Designing a minibinder against a DUF5615 family PIN-like protein

Target, a DUF5615 family PIN-like protein from Bacteroidota: MKILFDQNISFRLVNRVKDIFPLAHQVREVGIENFSDREIWLYAQKENYIIVTFDSDFYDFSVIWGQPPKIILIKSFNQTSDNIEGLLRKHLKTIHAFSEDEELACLEIIDRASKK

Starting binder: NLKRIIKIRAYRFKGLNPKEIVDAKMQRLKEYIEDILEEIDDPEAARRLDRVYRRARREAKARNFVEDQKEEIRLMFKGVRKEIDAIAEEFRQ

Co-folded model of the target and the binder:
Amino acid sequence: MKILFDQNISFRLVNRVKDIFPLAHQVREVGIENFSDREIWLYAQKENYIIVTFDSDFYDFSVIWGQPPKIILIKSFNQTSDNIEGLLRKHLKTIHAFSEDEELACLEIIDRASKK
Amino acid sequence: NLKRIIKIRAYRFKGLNPKEIVDAKMQRLKEYIEDILEEIDDPEAARRLDRVYRRARREAKARNFVEDQKEEIRLMFKGVRKEIDAIAEEFRQ
């Protein structure tokens, strides 16, 4: 599967996950860092990427227009590269099943802290 | 100490019509509020967020959106989300 990380996800993370996502790129690697979110969406559609993002605008696009592309939305209280890498590795089997499912459009990974 | 909550949700969307978009957005709003209340766990927060949810439902029904209004649906719910975030922030302090 081809993963496109949005520009808020560091190159350090992208490089560290190449063992599990060897075809992964970040938007700056493909020269689209100045694209609007809709233009990134259309690029991912054309180039057969799954978008991994923190930005809920991509969820909205998924609701309105469906897949392709598929969206992985990460909602975490801790957006450090180490934490996000851990979430991706922990849920790798689910991410693979999601990528192969013919009807699923969006996978949401929620990582929150509770006071109680 | 804080409790860590991890959830995975998967959604099937295939070019929804306006009524289906509203239904999906209402369900997402409900799930978002539930996530916040697992974090905050405060009865007053629950009451205020429920009021926002019910108002959003009434507004969406009254608007009766049509096919060329899909962006208006998105913007309405984006505003509702901002209101929910402001309420949640009040209780996180």

Every structure and outcome below reflects a computational prediction of the interface, and none was measured in a laboratory.

1. The first substitution, D41F, left predicted binding unchanged, so the starting design remained the parent, the best design so far. This binder loop position went from grazing target K116 to packing against it, but the closer contact at the tip of the target chain brought no evident advantage.

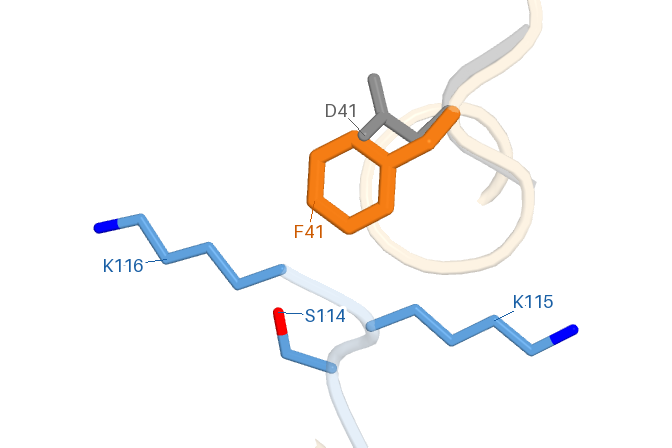
D41F near target K115 and K116, with the old binder overlaid on the new pose, the old side chain gray, the new one orange and target residues blue. Here and below, any dashes link polar atoms that lie close in one sampled model; the text follows the consensus of the predictions, so the two can differ.

2. I21E was predicted to impair binding and was discarded. In the parent, this isoleucine of helix 1 rested against target V63 and I64. The variant could not be placed with confidence, so its contacts were unknown, but a charged carboxylate probably suited those hydrophobic side chains poorly.

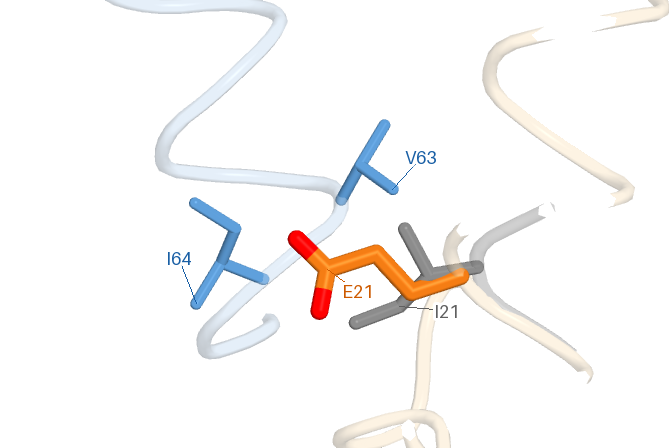
I21E beside target V63 and I64.

3. R12Y with E39D scored level with the parent and was not kept. Binder loop residue 12 gave up a salt bridge to target E103, while the tyrosine packed against both E103 and L104. In helix 1, the shorter D39 lost the packing on target S114 and only brushed K115.

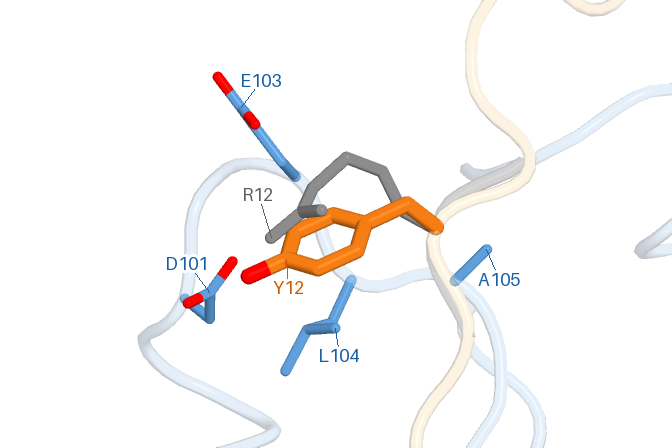
R12Y near target D101, E103 and L104.

4. Combining K3R and K61E made no appreciable difference to predicted binding, and the parent stayed. Binder strand residue 3 kept its backbone hydrogen bond to target S114, and the arginine added contact with K116. Position 61, in binder helix 2, had no lasting contact with the target in either form.

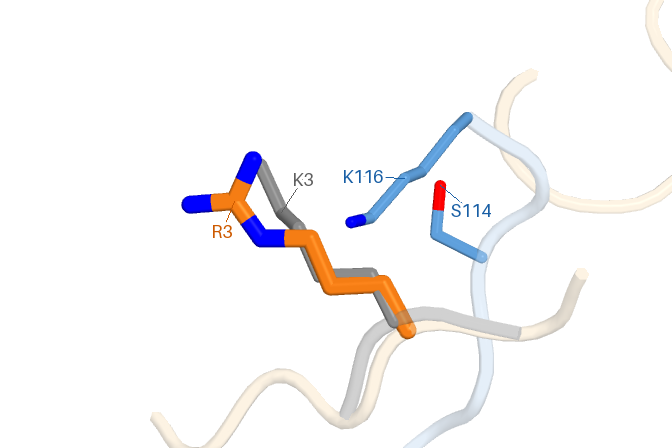
K3R beside target S114 and K116.

5. L2K was neutral by the score and was set aside. The binder's loop leucine had lain against target A113 and K115, whereas lysine only skimmed A113 and S114. That packing apparently contributed little.

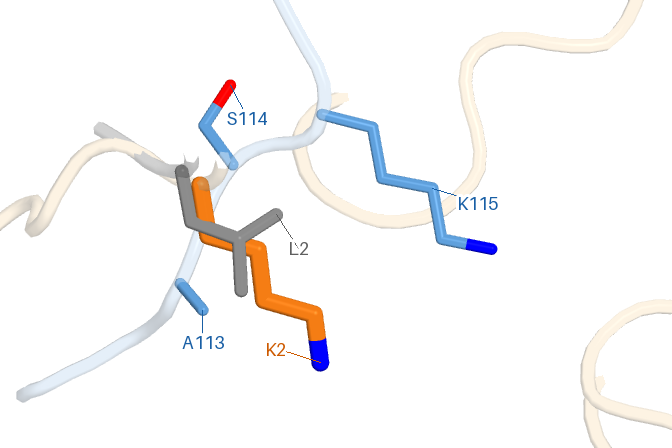
L2K near target A113, S114 and K115.

6. The double substitution K7H and R9H left the modelled complex about as stable as before and was not adopted. Both binder strand positions held their backbone hydrogen bonds, to target I110 and E108 respectively, although residue 9 stopped packing against I110. Strands pair through main-chain atoms, which may explain the tolerance for new side chains.

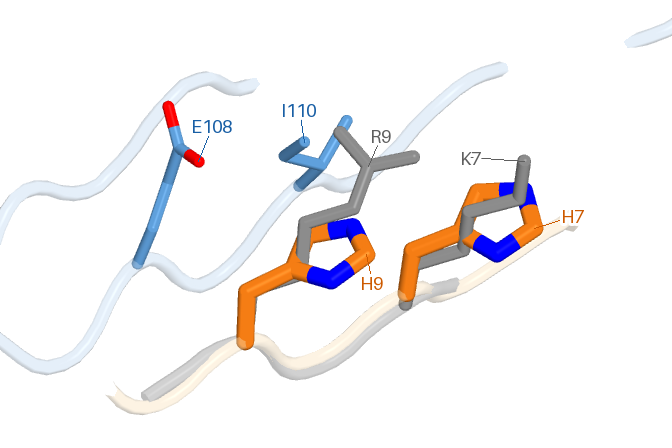
K7H and R9H alongside target E108 and I110.

7. R9K together with K25F was predicted to improve binding greatly, and this design became the parent. Binder K9 made the same contacts with target E108 and I110 as the arginine had. In helix 1, residue 25 exchanged a salt bridge with target D60 for packing against D60, V63 and I64. Binder R74 also gained contact with target F61 and lost its salt bridge to D57. Covering a hydrophobic patch with an aromatic ring was a plausible source of the gain, though this trial alone could not separate the two substitutions.

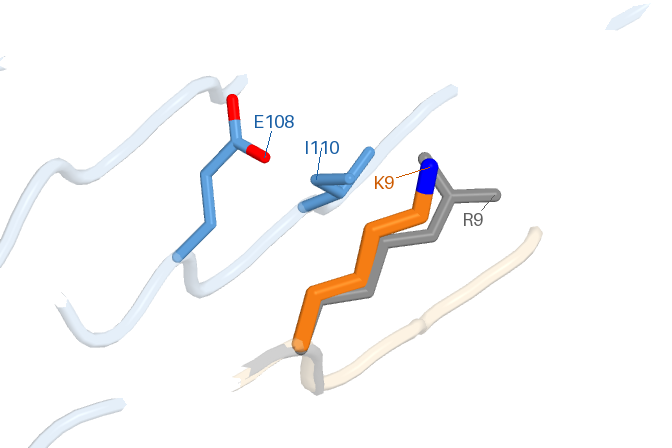
R9K alongside target E108 and I110.

8. L2M with E71Q scored about the same as the new parent and was dropped. Methionine preserved the binder loop's contacts with target A113 and K115 and added S114, while Q71 in helix 3 settled against target W65. Additional contacts at these positions did not make a better design.

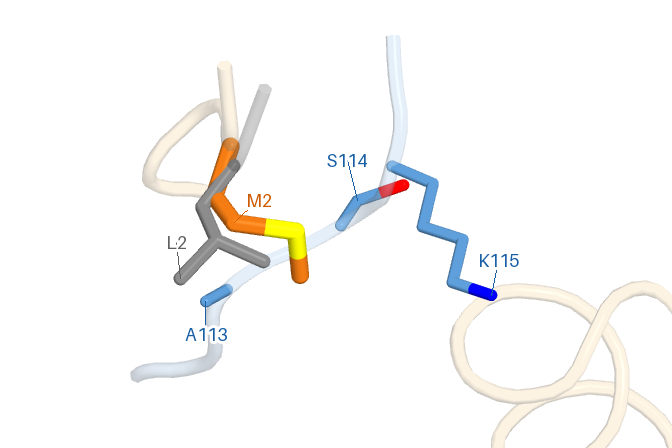
L2M near target A113, S114 and K115.

9. Predicted binding was unaffected by L2R and K3E, so neither was retained. Binder residue 2 still touched target A113 but lost K115, and residue 3 lost K116 while keeping its backbone bond to S114. Even a charge reversal was tolerated there, consistent with a mainly backbone role.

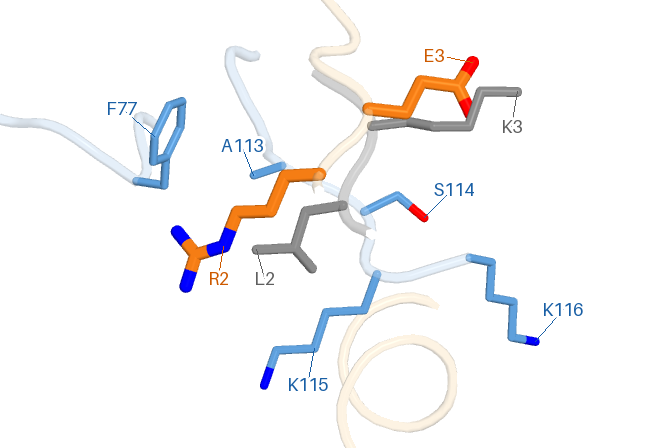
L2R and K3E near target F77 and A113 through K116.

10. I8T and K70E together tied with the parent, which stayed in place. On the binder strand, the smaller threonine kept contact with target H91 and I109 but no longer reached L107. In helix 3, E70 packed against target I64, which the lysine had scarcely met. These changes may have been minor or may have offset each other.

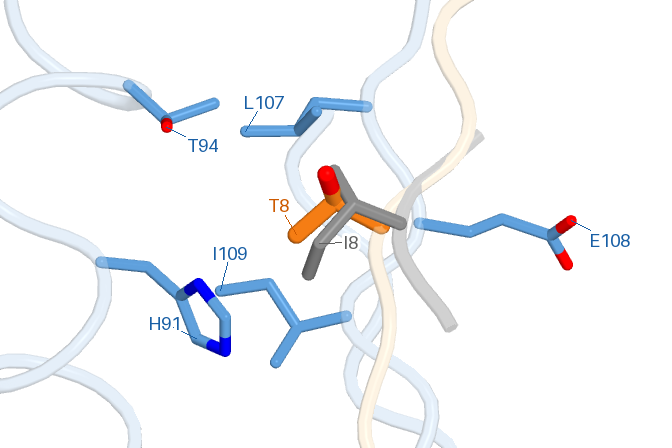
I8T among target H91, L107 and I109.

11. R12N paired with R28F produced no real change in predicted stability and was not carried forward. Binder N12 stayed against target E103 without the salt bridge. In helix 1, F28 still packed on target Y59, but both the arginine's salt bridge to E108 and its unfavorable closeness to the positive K75 were gone. Losing an attraction and a repulsion together may have evened out.

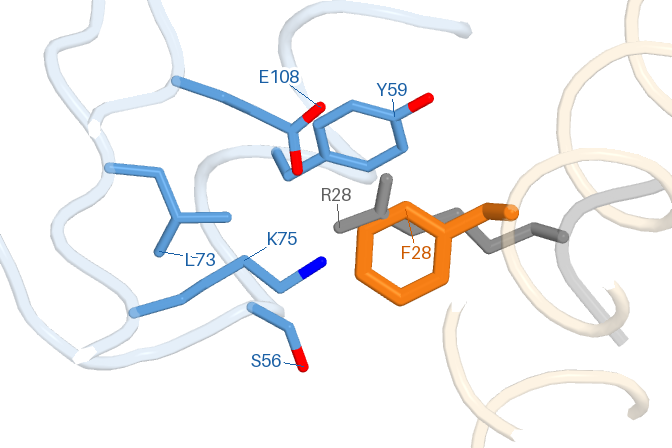
R28F near target Y59, K75 and E108.

12. Y11D was predicted to destabilize the complex and was rejected. The binder's strand tyrosine had packed against target Y59, C106 and E108 and hydrogen bonded to E108. Aspartate preserved the backbone bonds to target A105 and C106, but lost those other contacts and put a negative charge near E108. Lost packing and repulsion probably both hurt, despite a new salt bridge from binder K9 to target E108.

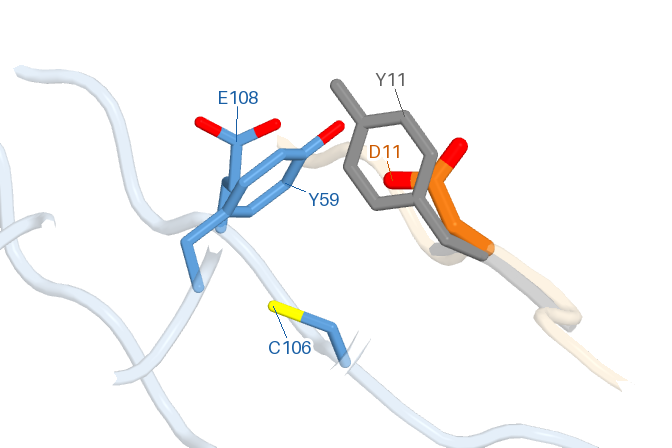
Y11D among target Y59, C106 and E108.

13. K3R on its own was equivalent to the parent by the score and was not kept. Arginine reproduced the lysine's backbone bond to target S114 and its contact with K116, as might be expected when one long, positive side chain replaces another.

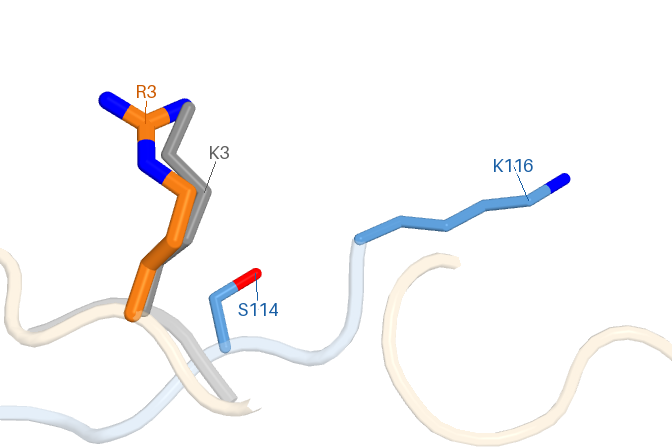
K3R next to target S114 and K116.

14. R28H was predicted to stabilize the complex, and the variant became the parent. Binder H28 kept the packing on target Y59, replaced the salt bridge to E108 with a hydrogen bond and close packing, and removed the like-charge pairing with K75. Histidine is mostly uncharged at neutral pH, so it plausibly relieved repulsion while keeping a polar link to E108, which the phenylalanine of trial 11 could not offer. Nearby, binder F25 gained contact with target Y59 and lost I64.

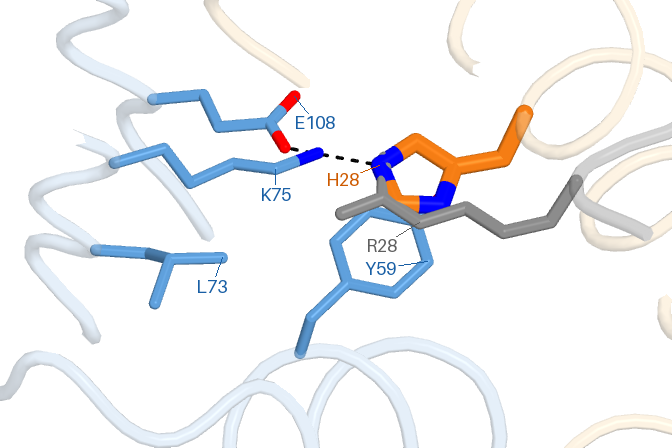
R28H near target Y59, K75 and E108.

15. K3R with K9R neither improved nor impaired predicted binding, and the parent was retained. Both binder residues kept their backbone bonds, to target S114 and E108 respectively. Binder R3 also leaned on target S114 and K116, again without evident benefit.

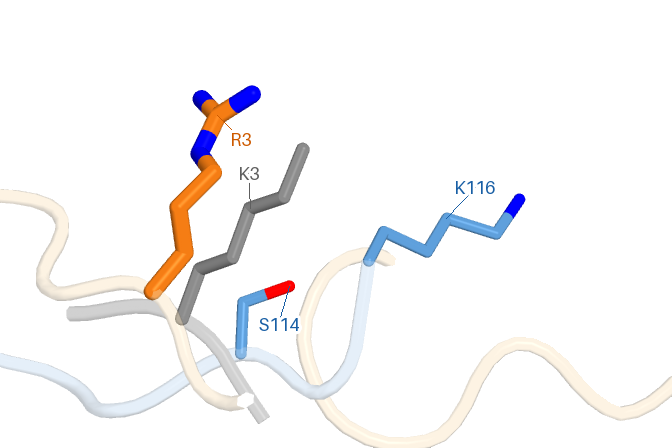
K3R with target S114 and K116.

16. I6L and K9R jointly matched the parent's score and were set aside. The leucine on the binder strand touched target K90 as well as D111, and R9 repeated the lysine's contacts. Elsewhere, binder H28 gained a hydrogen bond to target K75 and binder D35 lost its salt bridge to target R112, with no net effect.

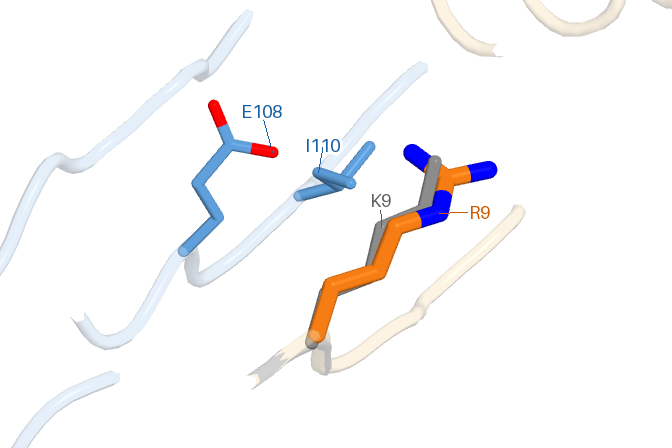
K9R alongside target E108 and I110.

17. The variant carrying N1Y and F13Y was inferior by the score and was discarded. Binder residue 1 made only glancing contact with the target's tail before and after. In the binder loop, Y13 still packed against target Y59, S62 and V63 and added a hydrogen bond to Y59, but lost A105. The hydroxyl may have fitted this largely nonpolar site poorly, although neither substitution was tested alone.

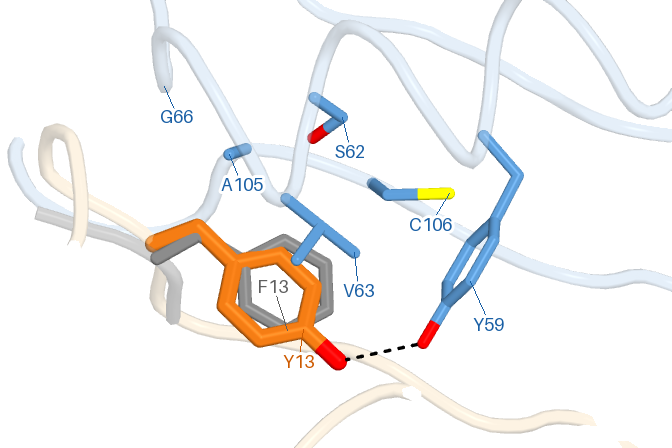
F13Y among target Y59, S62, V63 and A105.

18. K3Q with A10I left predicted binding where it was, and the parent stayed. Binder Q3 kept the backbone bond to target S114 and touched K116. The larger I10 reached target L107 in addition to L104, but binder I8 lost L107, so one contact may simply have replaced another.

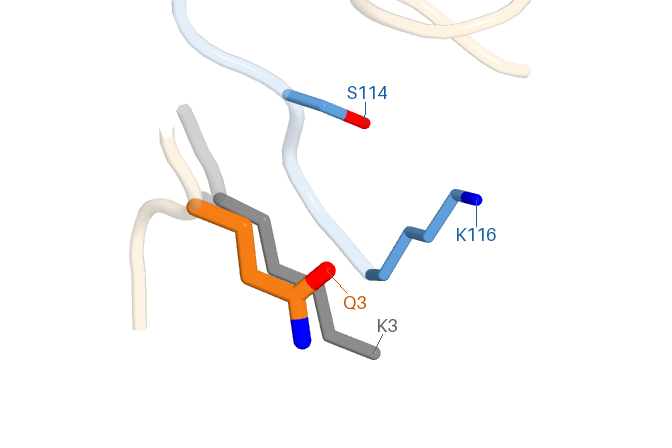
K3Q beside target S114 and K116.

19. K9R alone, which restored the starting residue, was on a par with the parent and was not adopted. The backbone bond to target E108 and the packing on I110 persisted. Since lysine and arginine were interchangeable in this background, K25F most likely accounted for the large gain in trial 7.

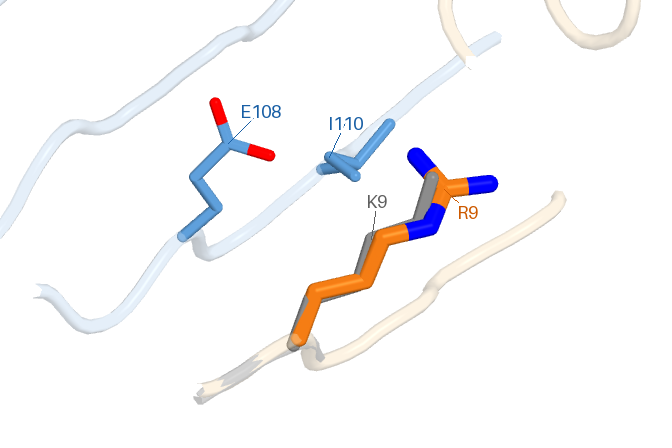
K9R next to target E108 and I110.

The best design overall came from trial 14. It carried R9K, K25F and R28H, had a confidently predicted interface, and was far superior to the start by the score.

Final binder: NLKRIIKIKAYRFKGLNPKEIVDAFMQHLKEYIEDILEEIDDPEAARRLDRVYRRARREAKARNFVEDQKEEIRLMFKGVRKEIDAIAEEFRQ

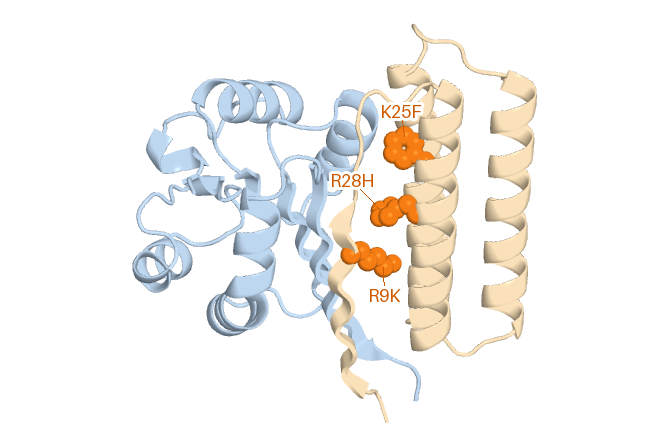
The whole final complex, with the target pale blue, the binder pale orange and the side chains that differ from the start as orange spheres.

Against this target, the predictions favored a binder strand, residues 3 to 11, paired through its backbone with the target stretch from A105 to S114. Side chains at binder positions 3 and 6 to 10 tolerated the substitutions tried. Position 11 favored tyrosine over aspartate, with a ring to pack against target Y59 and C106 and a hydroxyl available to bond with E108.

Over the target helix bearing Y59, V63 and I64, the predictions favored hydrophobic binder side chains: isoleucine at 21, phenylalanine at 25 and, less certainly, phenylalanine at 13. At binder position 28 they favored histidine, which could hydrogen bond to target E108 without setting a full positive charge beside K75. They argued against acidic residues at binder positions 11 and 21, and gave no reward for extra contacts with the target's tail from S114 to K116.